# Designing a minibinder for an ATP-grasp domain-containing protein

The target is an ATP-grasp domain-containing protein from Bacteria candidate phyla.

Target sequence: MLSFKETNALLIKYNLPVAKTILLAGVNLIEGELEKATEQVGFPLVLKVFSTNVLHRTEKNLLKTNIQNEKEAQQAFSEFILKSKNDKGFEGILVQEQLQGLELFCGLKQDQVFGSIIMFGLGGIFVEALNDIAFGICPLTPKEAKEMITSLKGKKVLGGFRNQPKVDLNVLALLLRQISILGAKNPQIKEVDFNPIIAKGKTIKIADVKILK

Starting binder sequence: MSAEDKAGDREERAYIRRLRKRFRKSPVLQRFISRLDAIEKPTAKEAGETMAKYDKILALAGQ

Folding the sequences together gives this model.
């Protein structure tokens, strides 16, 4: 799995919209630097461990959302340092803005026959229980990106179904195209997982990404 | 090229023609079909394996 620095450089190169994030690492894994980071990010916020050995933070209790104040941030920070004591892939603790919106996912994968494939869907039960996933070949044209979105069985959720936030489909299509360009130009990358992507109106940001070479 | 390999090539081309007609209004699926059509398949077994893989992807895409 790529390091945080390598991952962040790639996201910047392709102008991908990411949640505001500060990594606390090495000599900066101290309470004074946490306080500076939480002030810059603002509450509510998220704390999470970044490690090249950890793929599933929620299952390992390495993610704390909806942190409302500095006391809660300090408690989670101390807990995560302790839990990471023996993790050889540990890089640090991310301080990240709390995003509001509909959870989406996007994936990139190399296929021997089809080359770089992009996958897109709604998070949660739509992917896990219903297997509602759209596929495309990188890079996407504007028409192909829109087709991927409209081919989802659950596409009505994107329009604000049952108090879910609406998503701007033009902005979403542009994001899928930018992700597909990353995929097309980086065939050496085996898999990328953008999960979750948080979408509300025109505000669509990547909250988490894992890159496997 | 053996008679068995020639028969596999004809079967694959017929399969691809059916897919192109079925999905003529889907730019996404046309690109998947075009990638399938572009690979060299020197044996009937390799052609069959490629068609089976494409069917699996189409099933996952809900087609």

Nothing here is measured in a lab: every structure and every outcome is a computed prediction.

## Helix 2 and the flanking helices

Trial 1. Would the binder substitutions p.Arg31Lys, p.Phe32Asn and p.Ala61Gly hurt how it sticks to the target?

Result: Yes, they are predicted to hurt badly. In the starting binder's helix 2, Arg31 forms a salt bridge with target Glu144 and hydrogen bonds to the backbone of target Ile137 and Pro139. Its neighbour Phe32 lies against target Phe114, Phe135, Gly136 and Ile137, while Ala61 in helix 3 only grazes target Phe135.

The variant cannot be placed reliably on the target. Lysine lacks arginine's branched set of hydrogen-bond donors, and asparagine puts a polar group on a greasy surface, so either could be responsible. The starting sequence remains the working design, on which the next substitutions are made.

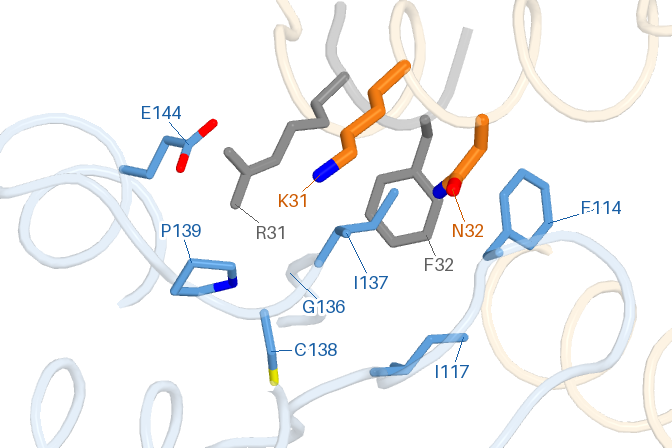
Binder p.Phe32Asn and p.Arg31Lys are laid onto the earlier pose near target Phe114, Ile137 and Glu144, with old side chains gray, new ones orange and target residues blue. Only one of the repeated predictions is pictured each time, with dashes for its possible hydrogen bonds; the discussion ignores those that don't recur across predictions.

Trial 2. Compare the variant carrying p.Ala14Glu, p.Arg24Lys and p.Tyr54Met with the working design: which is expected to bind more tightly?

Result: The variant is predicted to, and all three substitutions are carried forward. Binder positions 14, in helix 1, and 24, in a loop, have no lasting target contact before or after. Tyr54 in helix 3 has none either, but Met54 rests on target Phe114, and binder Phe32 now also reaches target Ile117. A flexible, nonpolar methionine fitting against an aromatic ring is the likeliest explanation, although it is not tested alone.

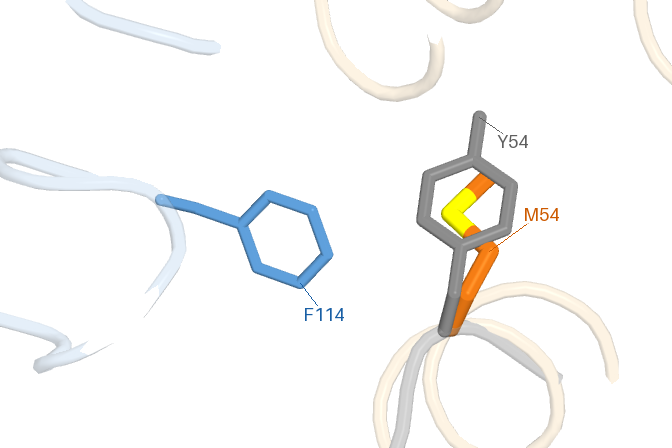
Binder p.Tyr54Met is shown beside target Phe114.

Trial 3. Is the interaction with the target likely to be reinforced by p.Leu29Glu and p.Leu36Thr?

Result: No, it is predicted to be severely undermined, so both leucines stay. These helix 2 residues make only glancing contact, Leu29 with target Glu147 and Leu36 with target Val113 and Phe114, which hardly explains why the variant has no dependable bound arrangement. Glutamate may be repelled by target Glu147, and threonine, branched close to the backbone, may destabilize the helix.

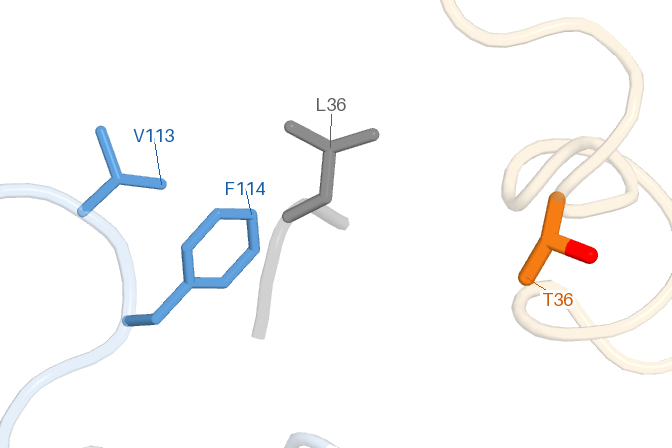
Binder p.Leu36Thr is laid onto the earlier pose next to target Val113 and Phe114.

Trial 4. Should I expect p.Arg35Tyr, p.Ile39Val and p.Ala61Phe to leave binding intact, or change it?

Result: Expect a change for the worse; none is kept. In helix 2, Tyr35 still leans on target Phe114 and Ile137 but loses the hydrogen bond that Arg35 makes to the Phe114 backbone. Binder Phe32 also slips away from target Ile117. Loop residue Val39 sits closer to target Val113, and binder Phe61 meets target Phe135, but this extra packing apparently does not offset the losses.

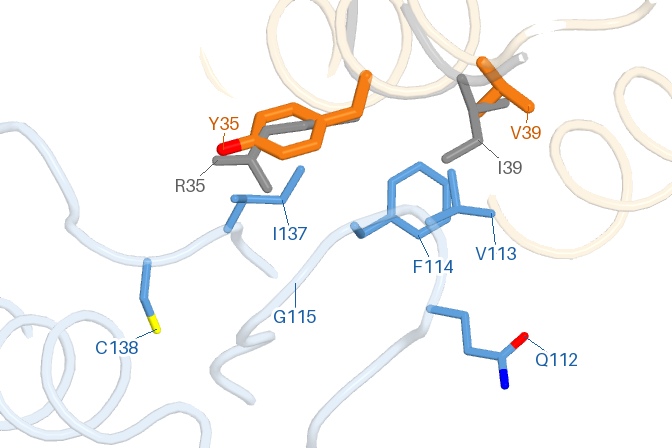
Binder p.Arg35Tyr and p.Ile39Val appear with target Val113, Phe114 and Ile137.

Trial 5. Do p.Arg31Leu, p.Phe32Pro and p.Leu60Tyr compromise binding relative to the working design?

Result: Yes, predicted binding suffers greatly, and the set is dropped. No trustworthy complex emerges. Leucine cannot reproduce the salt bridge or hydrogen bonds of binder Arg31, while proline removes the Phe32 ring and tends to kink a helix. The effect of replacing Leu60, which touches target Phe135 from helix 3, cannot be separated from these.

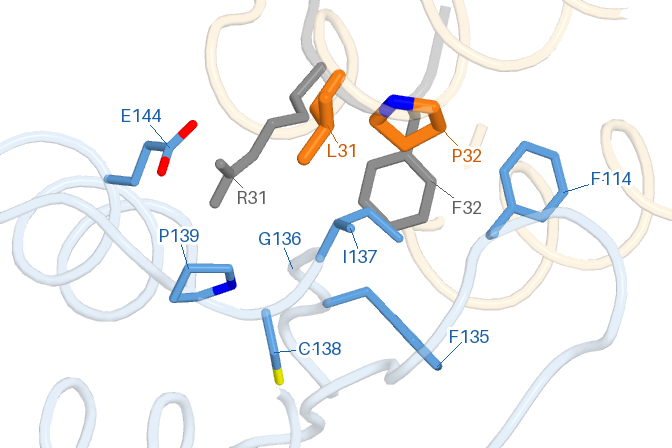
Binder p.Phe32Pro and p.Arg31Leu are shown with target Phe114, Phe135, Ile137 and Glu144.

Trial 6. Suppose p.Phe32Tyr and p.Arg35Asp were present. Would this become a poorer binder?

Result: Yes, a far poorer one in the prediction, so neither is adopted. The variant's position on the target is uncertain. Tyrosine may push a hydroxyl into the nonpolar patch that binder Phe32 covers. Aspartate is short and negative, and cannot donate the hydrogen bond that binder Arg35 gives to the backbone of target Phe114.

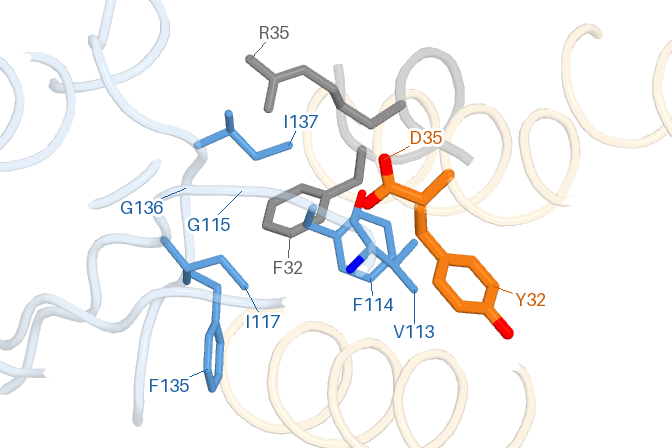
Binder p.Phe32Tyr and p.Arg35Asp are laid onto the earlier pose among target Phe114, Ile117, Phe135 and Ile137.

## Around target Phe135 and Glu147

Trial 7. Would p.Leu60Phe hurt how this binder sticks to the target?

Result: No, it is predicted to have no real effect, and Leu60 stays. Both side chains lie against target Phe135, suggesting that either hydrophobic shape serves here. Binder Arg31 adds a hydrogen bond to the backbone of target Cys138, without evident benefit.

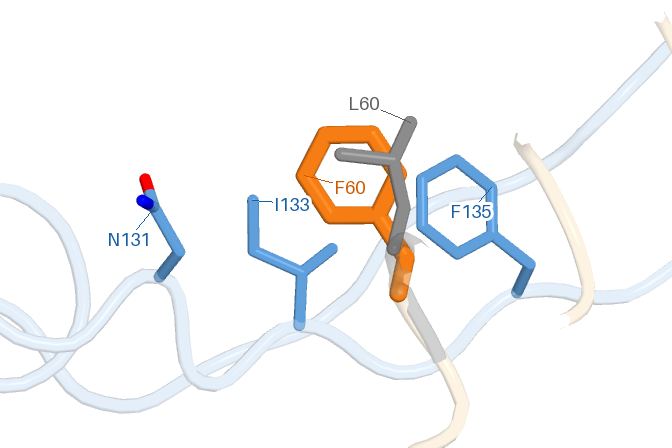
Binder p.Leu60Phe is shown near target Asn131, Ile133 and Phe135.

Trial 8. Which should bind more tightly, the working design or a variant with p.Val28Gln and p.Gly62Pro?

Result: The working design, by a wide predicted margin, so it stands. Val28, early in helix 2, nestles against target Glu144 and Glu147 and hydrogen bonds to the latter through its backbone. Gly62, in the binder's tail, just brushes target Lys153. The variant docks unconvincingly, perhaps because the longer, polar glutamine fits valine's space poorly or because proline strains the end of helix 3.

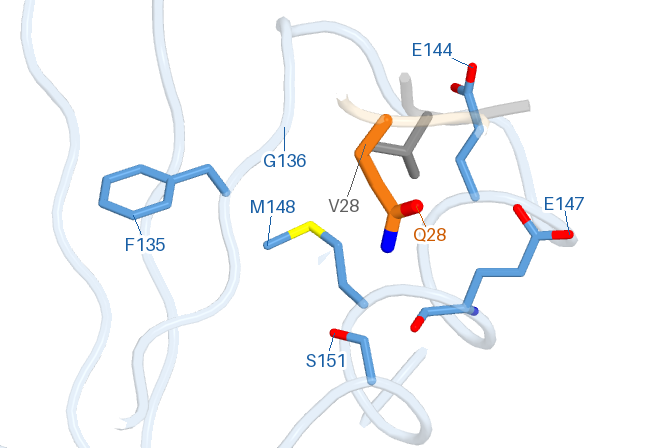
Binder p.Val28Gln appears with target Glu144, Glu147 and Met148.

Trial 9. Are p.Pro27Tyr, p.Arg31Leu and p.Phe32Met likely to reinforce the interaction?

Result: No, the computed interaction is much weaker, and all three are discarded. Pro27, at the start of helix 2, touches target Lys143 in the working design; the variant's contacts cannot be read with confidence. Leucine and methionine are both greasy, but they give up the polar bonds of binder Arg31 and the flat ring of Phe32, which plausibly accounts for the decline.

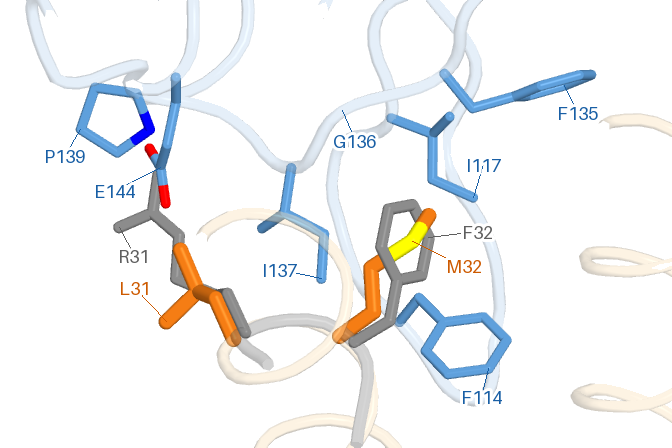
Binder p.Phe32Met and p.Arg31Leu are laid onto the earlier pose by target Phe114, Phe135, Ile137 and Glu144.

Trial 10. Should I expect p.Leu29Trp to change binding, or leave it intact?

Result: Expect a change for the better, and Trp29 joins the working design. Where the leucine only skims target Glu147, tryptophan reaches target Phe135. Binder Ala61 also settles onto that ring, and binder Arg31 gains a hydrogen bond to the backbone of target Cys138. Since that bond also appears in trial 7 without benefit, fuller burial of Phe135 by the broad indole ring is the more likely cause.

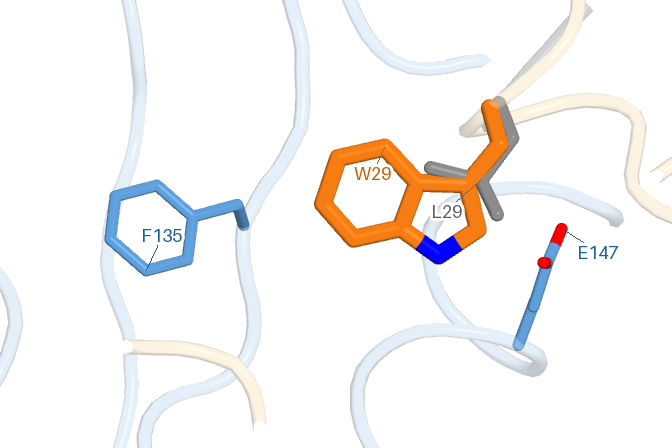
Binder p.Leu29Trp is shown with target Phe135 and Glu147.

## The loops at either end of helix 2

Trial 11. Does p.Lys41Asn compromise binding relative to the working design?

Result: No, the two match in predicted binding, and Lys41 is retained. Neither residue at this loop position steadily engages the target. Binder Lys53 loses its contact with target Val113, seemingly at little cost.

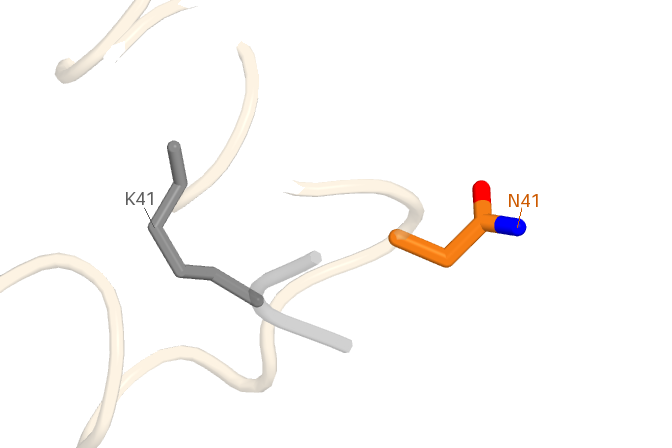
Binder p.Lys41Asn is shown with the old binder laid onto the new pose and no target residue near enough to draw.

Trial 12. Suppose p.Ile39Thr were present. Would the design bind more poorly?

Result: No, it is modelled as about as good as before, and Ile39 stays. The isoleucine lightly touches target Gln112 and Val113, whereas threonine sits more firmly on Val113. This loop position appears to tolerate a smaller, more polar side chain.

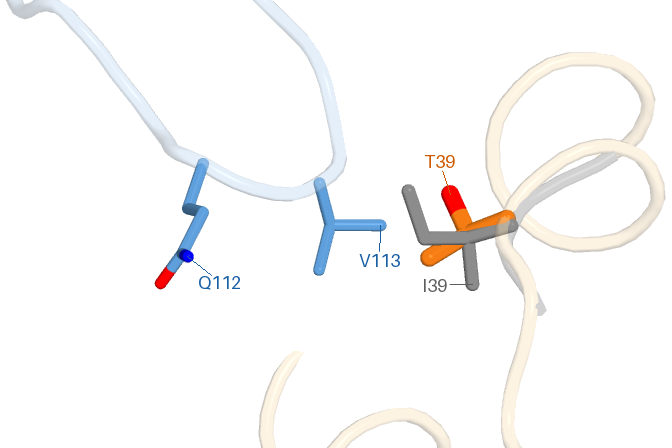
Binder p.Ile39Thr appears beside target Gln112 and Val113.

Trial 13. Would p.Ser26Arg, p.Pro27Ser and p.Ala61Gly hurt the binder's hold on the target?

Result: Yes, a large loss is predicted, and the working design is unchanged. Loop residue Ser26 hydrogen bonds to target Glu147, binder Pro27 grazes target Glu144 and Glu147, and binder Ala61 rests on target Phe135. The variant finds no reliable placement. Arginine may be too long to take over serine's bond, and glycine removes a packing methyl group and may loosen helix 3, but the effects are not separated.

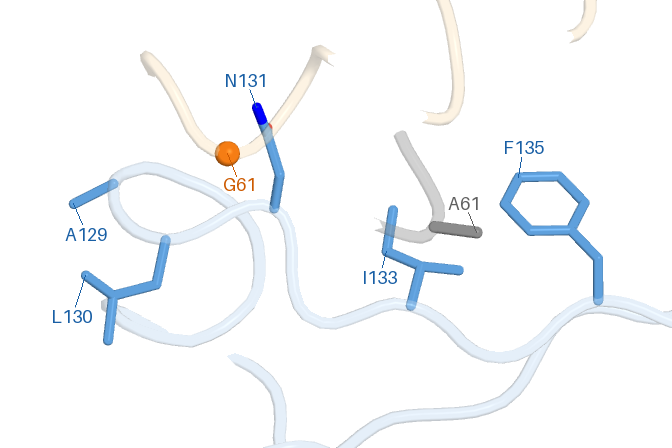
Binder p.Ala61Gly is laid onto the earlier pose near target Asn131, Ile133 and Phe135.

## Helix 3 and its neighbours

Trial 14. Compare the variant carrying p.Glu12Tyr and p.Thr50Leu with the working design: which should bind more tightly?

Result: The variant has the tighter predicted binding, and both substitutions are kept. Position 12 in helix 1 makes no steady target contact either way. In helix 3, Thr50 scarcely reaches target Val113, while the longer, nonpolar Leu50 packs against it.

Binder Ile39 also closes onto Val113 as binder Lys53 leaves it, and binder Leu60 gains a backbone-to-backbone hydrogen bond with target Ile133. Better hydrophobic cover of Val113 is a reasonable explanation, though Tyr12 could contribute indirectly.

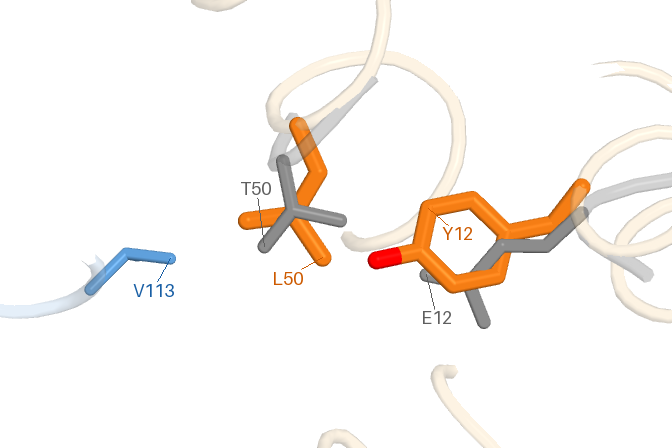
Binder p.Thr50Leu and p.Glu12Tyr are shown with target Val113.

Trial 15. Is the interaction likely to be reinforced by p.Ala61Trp?

Result: No, it is predicted to be undermined, so Ala61 remains. Tryptophan keeps the contact with target Phe135 and adds one with target Ser151, but binder Met54 comes off target Phe114. Bulk at this end of helix 3 may shift the helix and spoil packing farther along it.

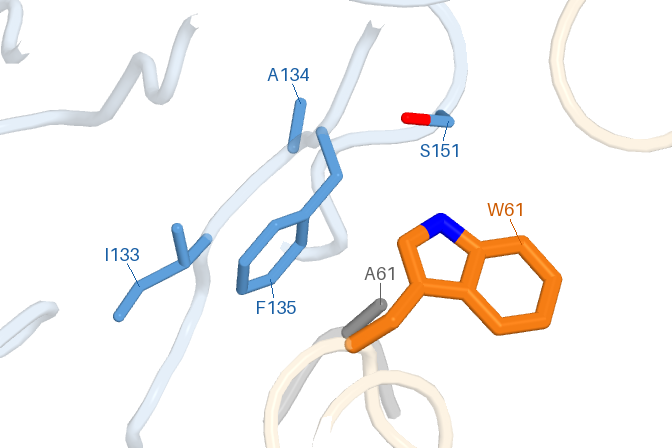
Binder p.Ala61Trp appears among target Ile133, Phe135 and Ser151.

Trial 16. Should I expect p.Phe32Leu, p.Leu60Phe and p.Ala61Tyr to leave binding intact, or change it?

Result: Expect it to become far worse; the set is rejected. Binder Leu32 still meets target Phe114, Phe135 and Ile137 but misses Ile117 and Gly136. Binder Phe60 loses the packing on target Phe135 and the backbone bond to target Ile133, while Tyr61 stays on Phe135.

Elsewhere, binder Arg31, Arg35 and Ile39 lose contacts with target Cys138, Ile137 and Val113, respectively, although binder Lys53 regains Val113. A smaller central side chain combined with a bulkier end of helix 3 may unseat the whole interface.

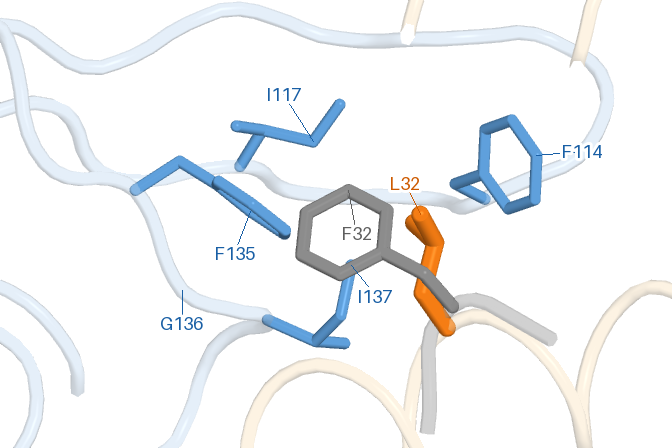
Binder p.Phe32Leu is shown with target Phe114, Ile117, Phe135, Gly136 and Ile137.

## The start of helix 2

Trial 17. Does p.Pro27Gly compromise binding relative to the working design?

Result: No, the prediction is about level, and Pro27 is kept. Glycine gives up proline's contact with target Lys143 but hydrogen bonds to target Glu147 through its backbone, which has the amide hydrogen that proline lacks. The two effects may cancel.

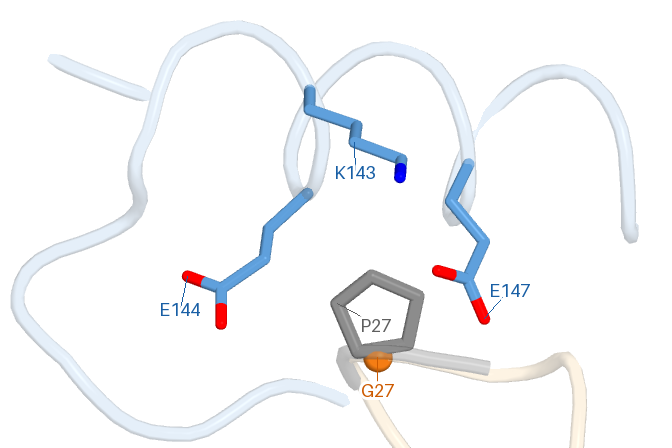
Binder p.Pro27Gly appears near target Lys143, Glu144 and Glu147.

Trial 18. Suppose p.Pro27Glu were present. Would this become a poorer binder?

Result: No, it is predicted to be about as good, and Pro27 again stays. Glutamate keeps the packing on target Lys143, adds a salt bridge to it, and makes the backbone hydrogen bond to target Glu147. Extra polar contacts may earn little here because water competes for them at the edge of an interface.

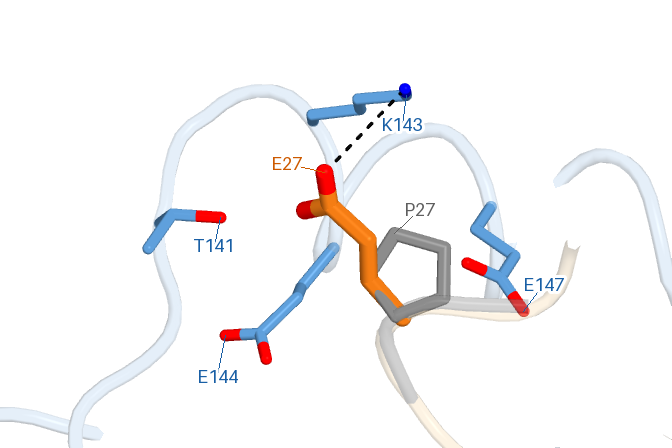
Binder p.Pro27Glu is shown with target Lys143, Glu144 and Glu147.

## The whole interface

The best design overall comes from trial 14 and is predicted to bind far better than the starting one, with a confidently modelled interface. It carries p.Glu12Tyr, p.Ala14Glu, p.Arg24Lys, p.Leu29Trp, p.Thr50Leu and p.Tyr54Met.

Final binder sequence: MSAEDKAGDREYREYIRRLRKRFKKSPVWQRFISRLDAIEKPTAKEAGELMAKMDKILALAGQ

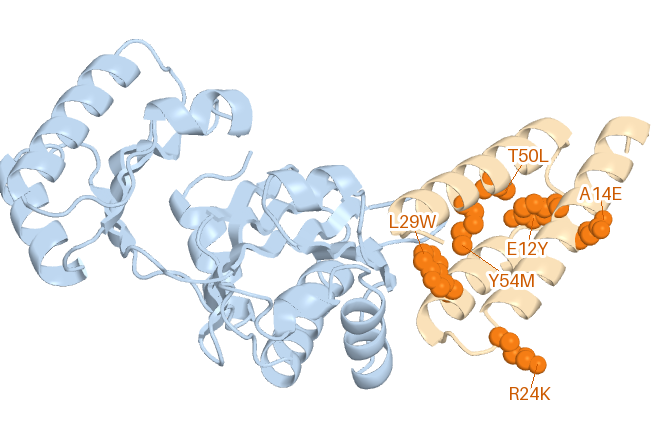
The final complex has the target in pale blue, the binder in pale orange and the side chains that differ from the start as orange spheres.

What does this target want from a binder? The predictions favor a helix 2 that sets Phe32 on the nonpolar patch of target Phe114, Ile117, Phe135 and Ile137. Beside it, binder Arg31 and Arg35 donate hydrogen bonds to the target backbone, and Arg31 pairs with target Glu144. The binder's compact Ser26 and Val28 meet target Glu147. Every variant altering these five positions fares worse, though always with other substitutions present.

Around that centre, the predictions favor more hydrophobic cover: binder Trp29 on target Phe135, the only gain traced to a single substitution, and probably Met54 on target Phe114 and Leu50 on target Val113. Binder Leu36, Ile57, Leu60 and a small Ala61 complete this surface, while positions 27, 39, 41 and 60 tolerate the single substitutions tried without gaining from them.

The predictions argue against a bulky aromatic at binder position 61 and, less directly, against glycine there, against replacing Phe32 or either arginine, and against polar side chains at positions 28, 29 and 36.